Biochemist: The target is a cold shock domain-containing protein from Sphingomonas, possibly just one domain of it, and the binder is an antibody Fv.

Target sequence: MLFGKIQKFDEVSGKGIIKPENGNAELHFEKSAVNWGDATTPKTDRRLSYEVGKNDAGADCAVKLQPA

Starting heavy and light chains: VH: QVQLKESGPGLVAPSQSLSITCTVSGFSLTSFDVNWIRQPPGKGLEWLGMIDARGSTYYNSALKSRLSITKDNSKSQVFLKMNSLQTDDTARYYCARAFGFLSPNSLIDYWGQGTLVTVSA VL: DIQMTQTTSSLSASLGDRVTISCRASHDVGKYLNWYQQKPDGTLKLLIYYAKKLDSGVPSRFSGSGSGTDYSLTISNLEQEDVATYFCQQNNNLPYTFGGGTKLEIK

In silico complex, binder last:
């Protein structure tokens, strides 16, 4: 199970960046991949679990992000 | 942690070519863009161009005929080449990571420390 | 090209002061307006993106405002570490362009 924190999130585009705790490369993610539990705006510096998936261009991105 | 580090020649003679290597870590070149920016001594910042995650290149039209940006994803390296240097190309050259919120609206968020290139006869 | 203008090239203030740095675009940049801090050693750091969004790890005494063609950066409770040159930058259109910079000094 992978863990990280949101570094940036842009509400207009619905895109952000997560910094992994394990020192792995930073990944971008989309708002639709995030489960906040209360369905509110993603907050920076909150610890999340996530999985690595692929976007439409075949690049790695974070998916299934949820509170840890 | 995200890092970018430029390695360049330092001193170059006029009419010669410049080659600078940007070595990156903490992110994949297949997921983020890399931009090149320069700053002449005591002056402001000028965007030179970028290579996006897919390998497409975009150049400042004022310099396009002299610039080439390439990368090697597996080596985590981005390369800047500039031909036909003149003394007014003397500047600190930076590479910088960018994240594309709404293409082409790439956000520059991490910078290398820059490398000084002096063009002198 | 979109020209970015910072009319104040240098600014001197005291510790604890509140300062505002202005930036004007020649065309509407749609809030695609960012602020960068350049320390005296030449290192650059993103402070504010999308006109008003504070980058992670940036102190809350930094804030951005504006829309259209007129933007500003405000620094409250100035600290010694804020001695730097501040650049606005638009990423609405290629080529990306920067303001001329505003150098902040503590007197």
């Amino acid at each position: 199970m992978l863990f990280g924190k949101i570094q940036k999130f842009d509400e207009v585009s619905g895109k952000g960046i997560i910094k992994p705790e394990n020192g792995n490369a930073e990944l971008h993610f989309e708002k639709s991949a995030v489960n906040w539990g209360d369905a509110t705006t993603p907050k920076t510096d909150r610890r999340l679990s996530y999985e690595v998936g692929k976007n439409d261009a075949g690049a790695d991105c974070a998916v299934k992000l949820q509170p840890a | 942690q995200v890092q970018l580090k430029e390695s360049g020649p330092g001193l170059v003679a006029p009419s010669q070519s410049l080659s600078i290597t940007c070595t990156v870590s903490g992110f994949s070149l297949t997921s983020f863009d890399v931009n090149w920016i320069r700053q002449p001594p005591g002056k402001g910042l000028e965007w030179l161009g970028m290579i996006d995650a897919r390998g497409s290149t975009y150049y400042n039209s004022a310099l396009k005929s002299r610039l080439s940006i390439t990368k090697d994803n597996s080596k985590s390296q981005v390369f800047l080449k500039m031909n036909s240097l003149q003394t007014d190309d003397t500047a600190r050259y930076y590479c910088a990571r960018a994240f594309g919120f709404l293409s082409p609206n790439s956000l520059i968020d991490y910078w290398g420390q820059g490398t000084l290139v002096t063009v002198s006869a | 090209d979109i020209q970015m203008t910072q009319t104040t090239s240098s600014l001197s203030a005291s510790l604890g002061d509140r300062v505002t740095i202005s930036c004007r675009a020649s065309h509407d940049v749609g809030k695609y307006l960012n602020w960068y801090q350049q320390k005296p050693d030449g290192t650059l750091k993103l402070l504010i993106y999308y006109a008003k969004k504070l980058d992670s790890g940036v102190p809350s005494r930094f804030s951005g405002s504006g829309s259209g063609t007129d933007y500003s950066l405000t620094i409250s409770n100035l600290e010694q570490e804020d001695v730097a040159t501040y650049f606005c930058q638009q990423n609405n259109n290629l080529p990306y362009t920067f303001g001329g910079g505003t150098k902040l000094e503590i007197k």

Where is the site?

Structural biologist: Mostly on the target's strands, at Gln7, Lys8, Asp10, Lys15 to Ile17, Lys19, Leu27, His28, Ala59 and Asp60, with loop residues Ser13 and Gly23 to Glu26. Numbering is sequential along each chain, and antibody residues are marked heavy or light. Every structure and outcome here is computed, with none measured in an assay.

Biochemist: The first candidate changes heavy glycine 100 to asparagine in CDR-H3 and light serine 56 to proline in CDR-L2. The starting design has no reliable placement, so neither has contacts to describe. Do they help or hurt?

Structural biologist: They help predicted binding, and this becomes the parent sequence. Light Pro56 rests against target Gln7, while heavy Asn100 grazes Lys15. Both substitutions restrict the backbone and may steady their loops, but I can't divide the credit.

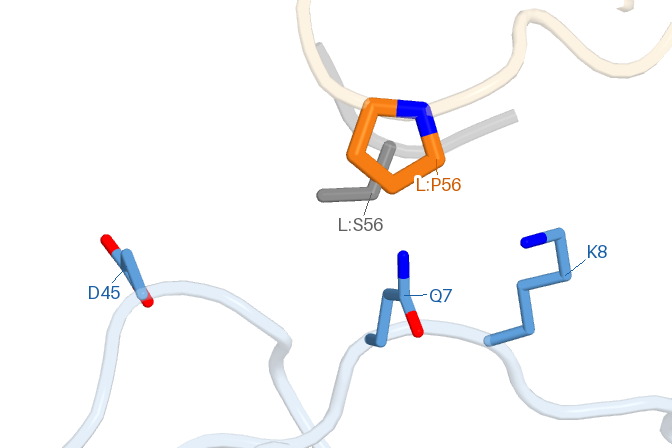
Light serine 56 to proline near target Gln7 and Lys8, with the old side chain gray, the new one orange and target residues blue. Each close-up shows one of several predicted models, with close polar atoms joined by dashes; the discussion ignores those that don't recur across predictions.

Biochemist: In CDR-H3, heavy Phe99 lies against Lys15, Ile17 and His28. Heavy Phe101 contacts Lys8, Asp10 and Lys15, and its backbone hydrogen-bonds to Ser13. Is phenylalanine 99 to tyrosine, with phenylalanine 101 to leucine, an improvement or a liability?

Structural biologist: A large predicted liability. The antibody no longer settles convincingly anywhere. The added hydroxyl may crowd a snug site, or leucine may cover too little surface.

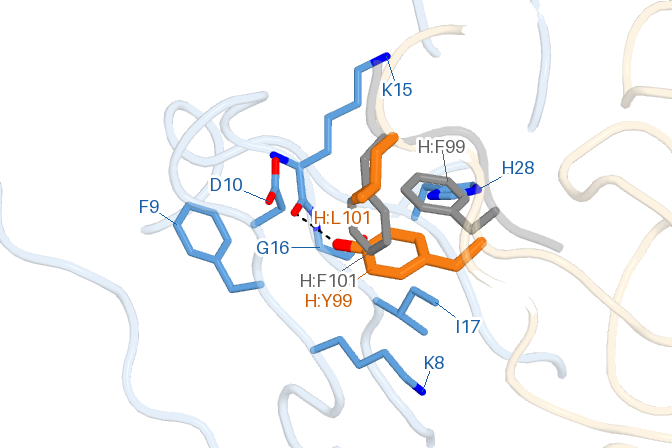
Heavy phenylalanine 99 to tyrosine and phenylalanine 101 to leucine, with target Lys8, Lys15, Ile17 and His28.

Biochemist: In CDR-L2, light Tyr50 brushes Val12 and light Asp55 forms a salt bridge with Lys8. Any penalty from tyrosine 50 to tryptophan plus aspartate 55 to phenylalanine?

Structural biologist: Yes, a severe one in the prediction, and the placement becomes uncertain. Removing a countercharge for Lys8 is a plausible cause, though the bulkier tryptophan could contribute.

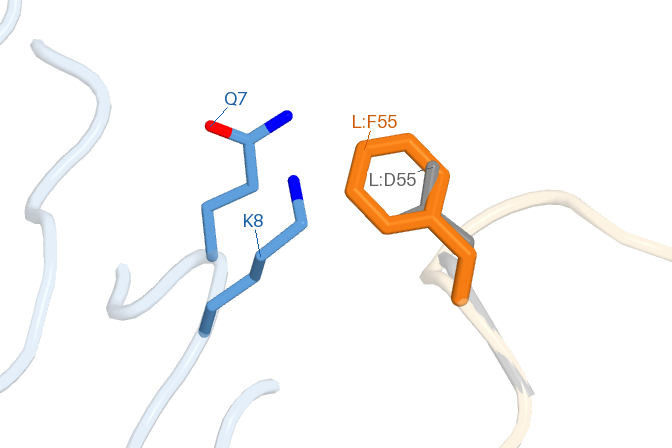
Light aspartate 55 to phenylalanine near target Gln7 and Lys8, with the variant laid onto the earlier design's pose.

Biochemist: Heavy Leu107 in CDR-H3 also sits against Lys8. Would leucine 107 to phenylalanine be worth keeping?

Structural biologist: No, predicted binding declines, and no dependable pose remains. Leucine suits the lysine's hydrocarbon stem, and a rigid ring may not fit the same space.

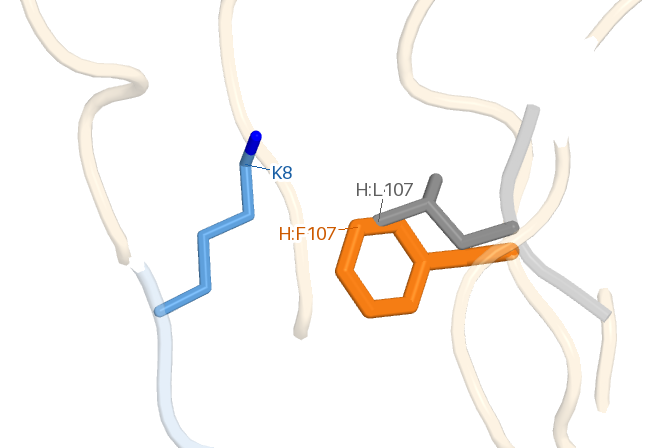
Heavy leucine 107 to phenylalanine beside target Lys8.

Biochemist: Heavy Phe32 in CDR-H1 covers Ile17 and Glu26. Does phenylalanine 32 to histidine affect binding?

Structural biologist: It seems to: modelled binding weakens sharply, and the complex loses its defined arrangement. Histidine keeps a ring, but a smaller, polar one is probably a poor partner for isoleucine.

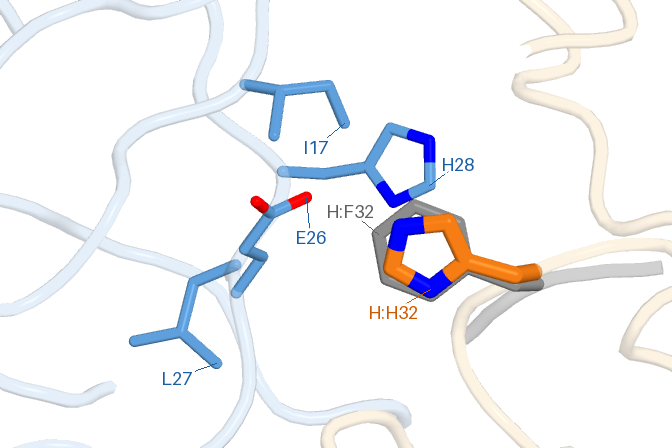
Heavy phenylalanine 32 to histidine, with target Ile17, Glu26, Leu27 and His28.

Biochemist: Heavy Tyr110 in CDR-H3 hydrogen-bonds to Gln7. Does tyrosine 110 to glycine hurt or help?

Structural biologist: It hurts predicted binding. Glycine makes no lasting contact with the target, although heavy Phe32 gains one with Leu27. The likely costs are the lost hydrogen bond and a looser loop base.

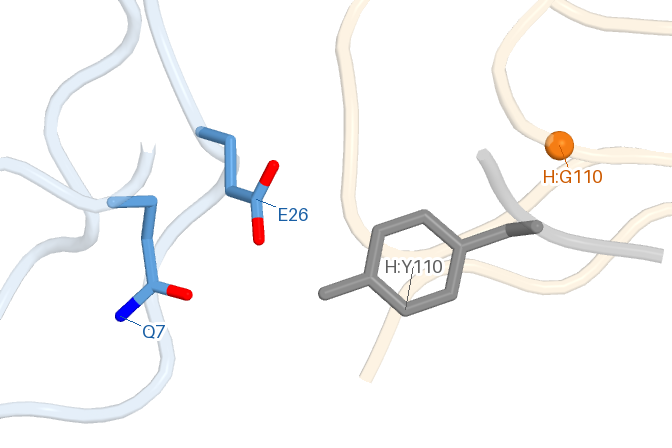
Heavy tyrosine 110 to glycine, with target Gln7 and Glu26.

Biochemist: Heavy Phe27 in CDR-H1 skims Ala25 and Glu26, and heavy Phe101 sits among Lys8, Asp10 and Lys15. Do phenylalanine 27 to tyrosine and phenylalanine 101 to tryptophan improve things?

Structural biologist: Together they're a predicted liability. Heavy Tyr27 keeps the same faint contacts, and heavy Phe99 gains Gly16. Heavy Trp101, however, lies against His28, without the old contacts or the Ser13 hydrogen bond. It may be too large for the original spot, though its effect isn't isolated.

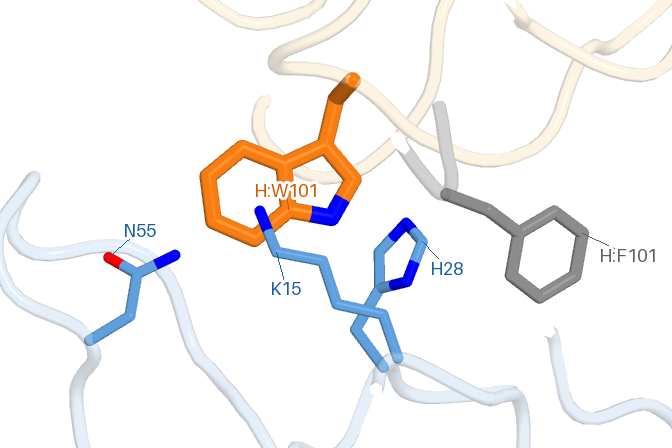
Heavy phenylalanine 101 to tryptophan near target Lys15 and His28, with the old binder laid onto the new pose.

Biochemist: Heavy Ser31 in CDR-H1 hydrogen-bonds to the backbone of Asp60. Is there a penalty for serine 31 to glutamine?

Structural biologist: Yes, the prediction shows one. Glutamine keeps that bond and adds contact with His28, so the contacts don't explain the decline.

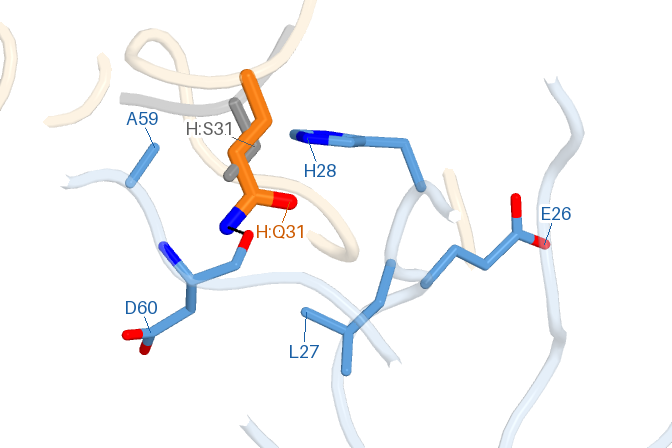
Heavy serine 31 to glutamine, with target His28, Ala59 and Asp60.

Biochemist: Heavy Gly26, also in CDR-H1, makes a backbone-to-backbone hydrogen bond with Glu26. Would you keep glycine 26 to tyrosine, paired with heavy serine 31 to glycine at that Asp60 contact?

Structural biologist: Yes, predicted binding improves, and both enter the parent sequence. Heavy Tyr26 retains the backbone bond and leans on Gly23. Heavy Gly31 gives up the Asp60 bond and only grazes His28 and Ala59, while heavy Asp109 loses its packing against Lys8. The ring may add useful surface, or glycine may let the loop settle; either could be responsible.

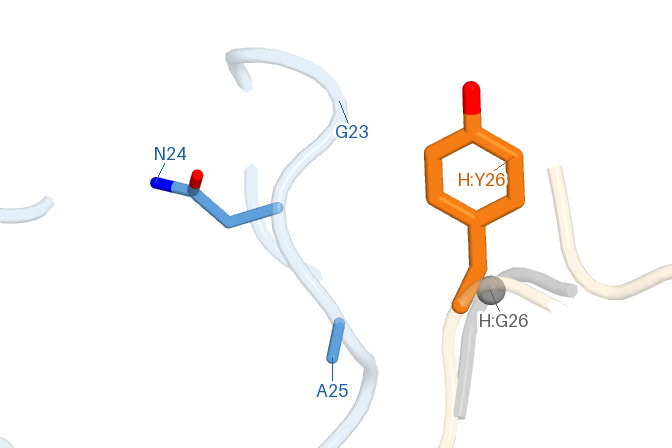
Heavy glycine 26 to tyrosine beside target Gly23, Asn24 and Ala25.

Biochemist: With heavy Gly31 making those faint contacts and heavy Phe32 on Ile17, does glycine 31 to serine plus phenylalanine 32 to leucine affect binding?

Structural biologist: It appears to: computed binding is much weaker. Heavy Leu32 still meets Ile17, and heavy Ser31 adds hydrogen bonds to His28 and Asp60. But heavy Phe101 loses both lysines, heavy Tyr110 loses a bond to Glu26, and heavy Arg97 comes close to the like-charged Lys8. I infer that a shift across the interface outweighs the local gains.

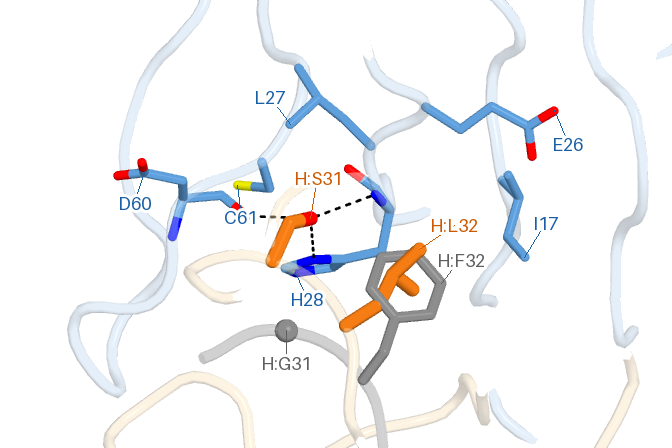
Heavy glycine 31 to serine and phenylalanine 32 to leucine, with target Ile17, Leu27, His28 and Asp60.

Biochemist: Back to heavy Phe99, on Lys15, Ile17 and His28. Does phenylalanine 99 to leucine alone help or hurt?

Structural biologist: It hurts badly in the prediction. Leucine touches Lys8 and Ile17, leaving His28 to heavy Gly31 and Phe32. Heavy Phe101 loses its Ser13 bond, and heavy Tyr110 its bonds to Gln7 and Glu26. The flat ring seems to hold the neighboring contacts in register.

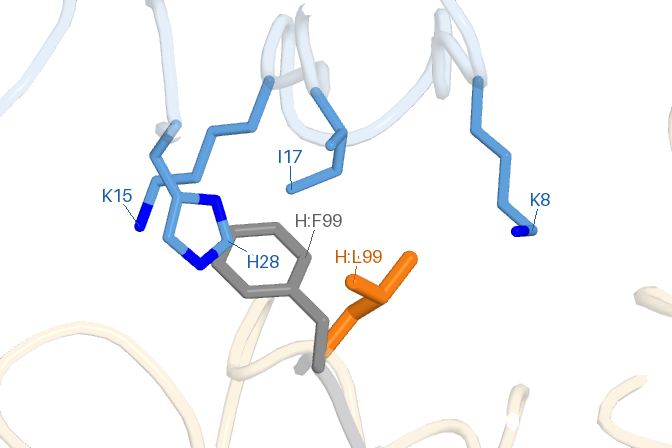
Heavy phenylalanine 99 to leucine, with target Lys8, Lys15, Ile17 and His28.

Biochemist: Heavy Gly31 skims His28 and Ala59, and heavy Tyr110 bonds to Gln7 and Glu26. Are glycine 31 to phenylalanine and tyrosine 110 to phenylalanine a gain or a liability?

Structural biologist: A major predicted liability, leaving no trustworthy pose. One substitution puts bulk where there may be little room, and the other removes a hydrogen-bonding hydroxyl. Either could do the damage.

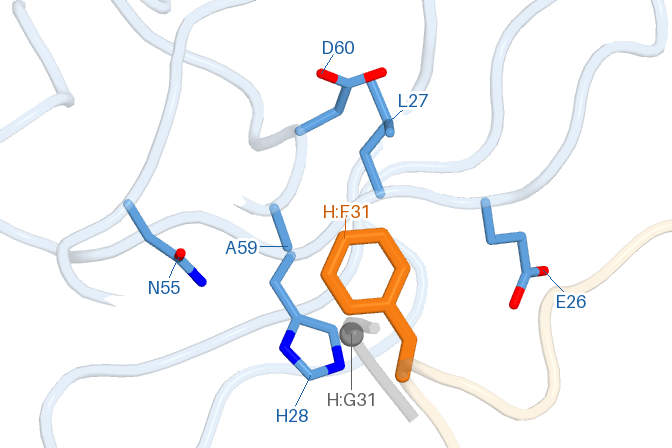
Heavy glycine 31 to phenylalanine, with target His28, Ala59 and Asp60.

Biochemist: Heavy Asp109 in CDR-H3 forms a salt bridge with Lys8. Any penalty from aspartate 109 to glutamate?

Structural biologist: None; it's a predicted bonus, and it joins the parent sequence. The salt bridge persists, so the contacts alone don't show why. The extra methylene may let the carboxylate reach the lysine more comfortably.

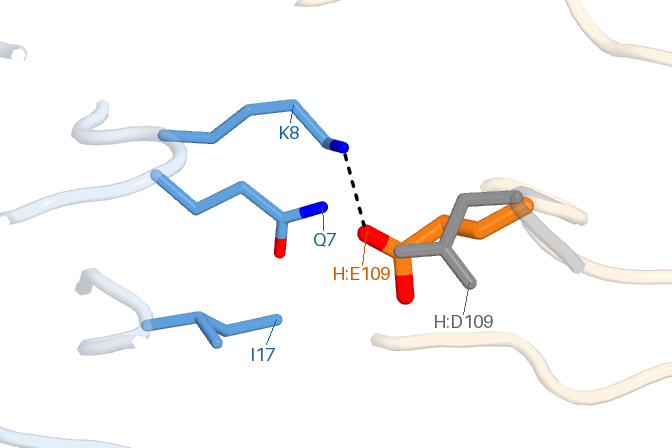
Heavy aspartate 109 to glutamate, with target Gln7, Lys8 and Ile17.

Biochemist: Light Tyr49, a framework residue, presses against Lys8. Is tyrosine 49 to glutamine worth adopting?

Structural biologist: No, modelled binding declines. Glutamine hardly reaches Lys8, and heavy Tyr110 loses its Glu26 bond, although light Lys53 gains one to the backbone of Phe9. An aromatic face probably supports the lysine better than a flexible amide.

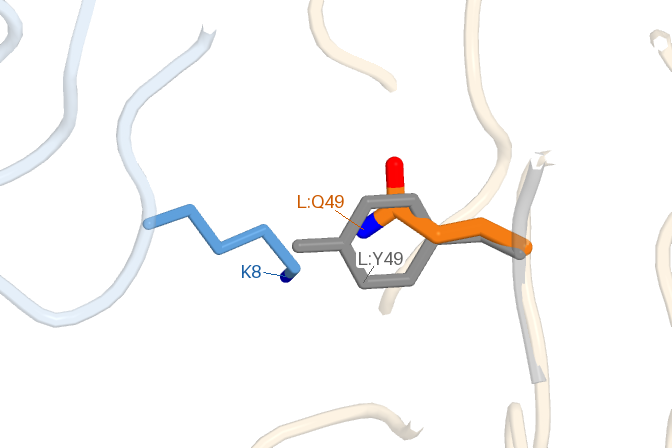
Light tyrosine 49 to glutamine beside target Lys8.

Biochemist: Take heavy Phe27, at the edge of Ala25 and Glu26, and heavy Phe101, on Lys8, Asp10 and Lys15. Does phenylalanine 27 to valine with phenylalanine 101 to tyrosine matter?

Structural biologist: It seems to: predicted binding falls steeply. Heavy Val27 only brushes Ala25. Heavy Tyr101 trades Lys15 for Ile17 and keeps its other contacts. Those modest changes hardly explain such a drop; the smaller valine might also leave CDR-H1 poorly supported.

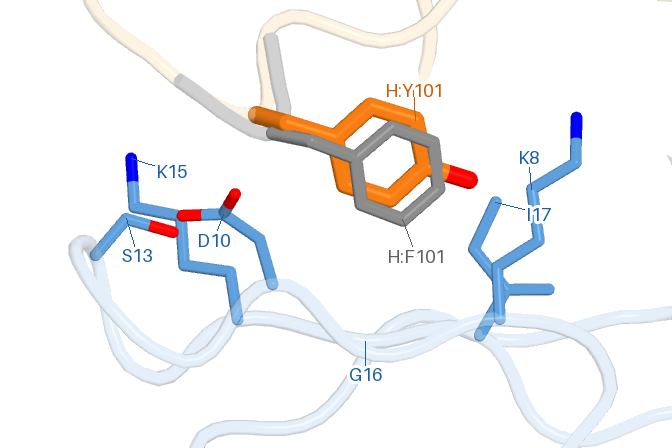
Heavy phenylalanine 101 to tyrosine, with target Lys8, Asp10, Lys15 and Ile17.

Biochemist: Heavy Leu102 in CDR-H3 lightly touches Asp10 and Ser13. Does leucine 102 to tyrosine hurt or help?

Structural biologist: Neither; predicted binding is about the same, so the parent sequence stays. Tyrosine lies against Val12 and Ser13, but contact at this rim apparently adds little.

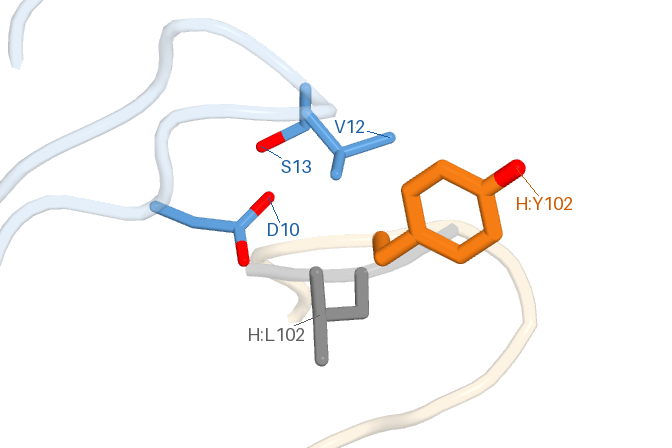
Heavy leucine 102 to tyrosine, with target Asp10, Val12 and Ser13.

Biochemist: Heavy Thr30 in CDR-H1 rests on Ala59. Is threonine 30 to phenylalanine, combined with that same heavy leucine 102 to tyrosine, an improvement or a liability?

Structural biologist: A predicted liability. Heavy Phe30 still contacts Ala59, and heavy Tyr102 even hydrogen-bonds to the backbone of Val12 and Ser13. Since the tyrosine alone is neutral, suspicion falls on the phenylalanine, which adds bulk without finding another partner.

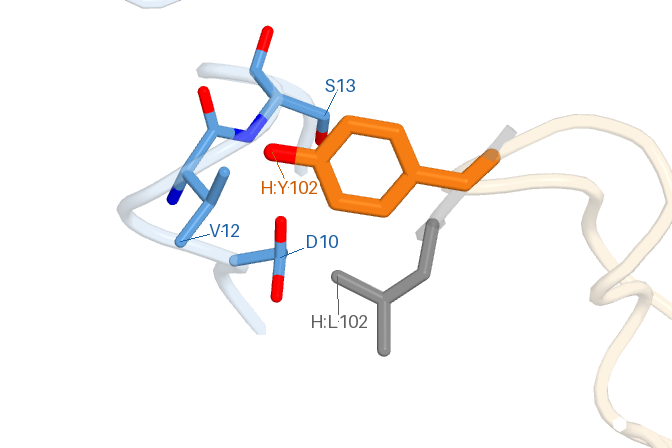
Heavy leucine 102 to tyrosine in the paired candidate, with target Asp10, Val12 and Ser13.

Biochemist: Heavy Phe99 still spans Lys15, Ile17 and His28. Any penalty from phenylalanine 99 to isoleucine?

Structural biologist: Yes, a large predicted one. Like leucine, isoleucine contacts Lys8 and Ile17 and leaves His28 to CDR-H1. The Ser13 bond, the bond from heavy Tyr110 to Glu26 and the contact of heavy Thr30 with Ala59 all disappear. Hydrophobicity without the ring's shape seems insufficient.

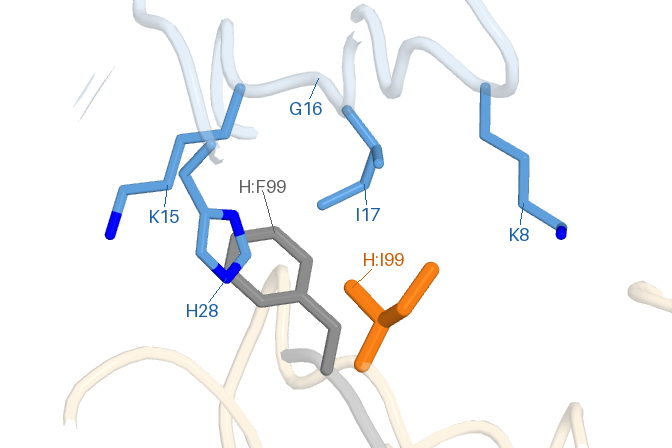
Heavy phenylalanine 99 to isoleucine, with target Lys8, Lys15, Ile17 and His28.

Biochemist: Which design is best overall?

Structural biologist: The one carrying heavy Tyr26, Gly31, Asn100 and Glu109 with light Pro56. Its predicted binding is far better than the starting design's, though confidence in the interface is only moderate.

Final heavy and light chains: VH: QVQLKESGPGLVAPSQSLSITCTVSYFSLTGFDVNWIRQPPGKGLEWLGMIDARGSTYYNSALKSRLSITKDNSKSQVFLKMNSLQTDDTARYYCARAFNFLSPNSLIEYWGQGTLVTVSA VL: DIQMTQTTSSLSASLGDRVTISCRASHDVGKYLNWYQQKPDGTLKLLIYYAKKLDPGVPSRFSGSGSGTDYSLTISNLEQEDVATYFCQQNNNLPYTFGGGTKLEIK

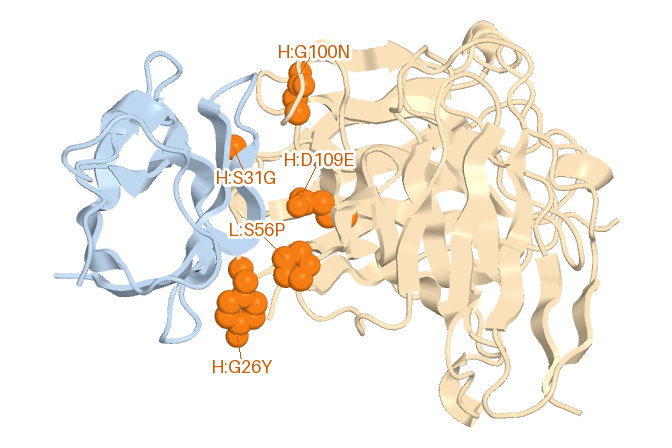
The final complex, with the target pale blue, the binder pale orange and side chains that differ from the start as orange spheres.

Biochemist: So what does this target want from a binder?

Structural biologist: The predictions favor phenylalanines at heavy 32, 99 and 101, covering the strand surface around Ile17, Lys15 and His28 and extending to Lys8. They also favor surrounding Lys8, with heavy Glu109 and light Asp55 for its charge, and heavy Leu107 and light Tyr49 for its stem.

Polar partners complete the interface: heavy Tyr110 bonds to Gln7 and Glu26, and heavy Arg97 forms a salt bridge with Glu26. At the edges, the favored design has light Pro56 on Gln7, heavy Tyr26 on Gly23 and small residues at heavy 30 and 31, though those three gains in the loops arise only in pairs of substitutions.

The predictions argue against aliphatic replacements at heavy 99, histidine at heavy 32, bulk at heavy 30, 31 or 107, and stripping away the partners of Lys8. Extra contacts at the rim don't reliably help, especially when the central rings lose theirs.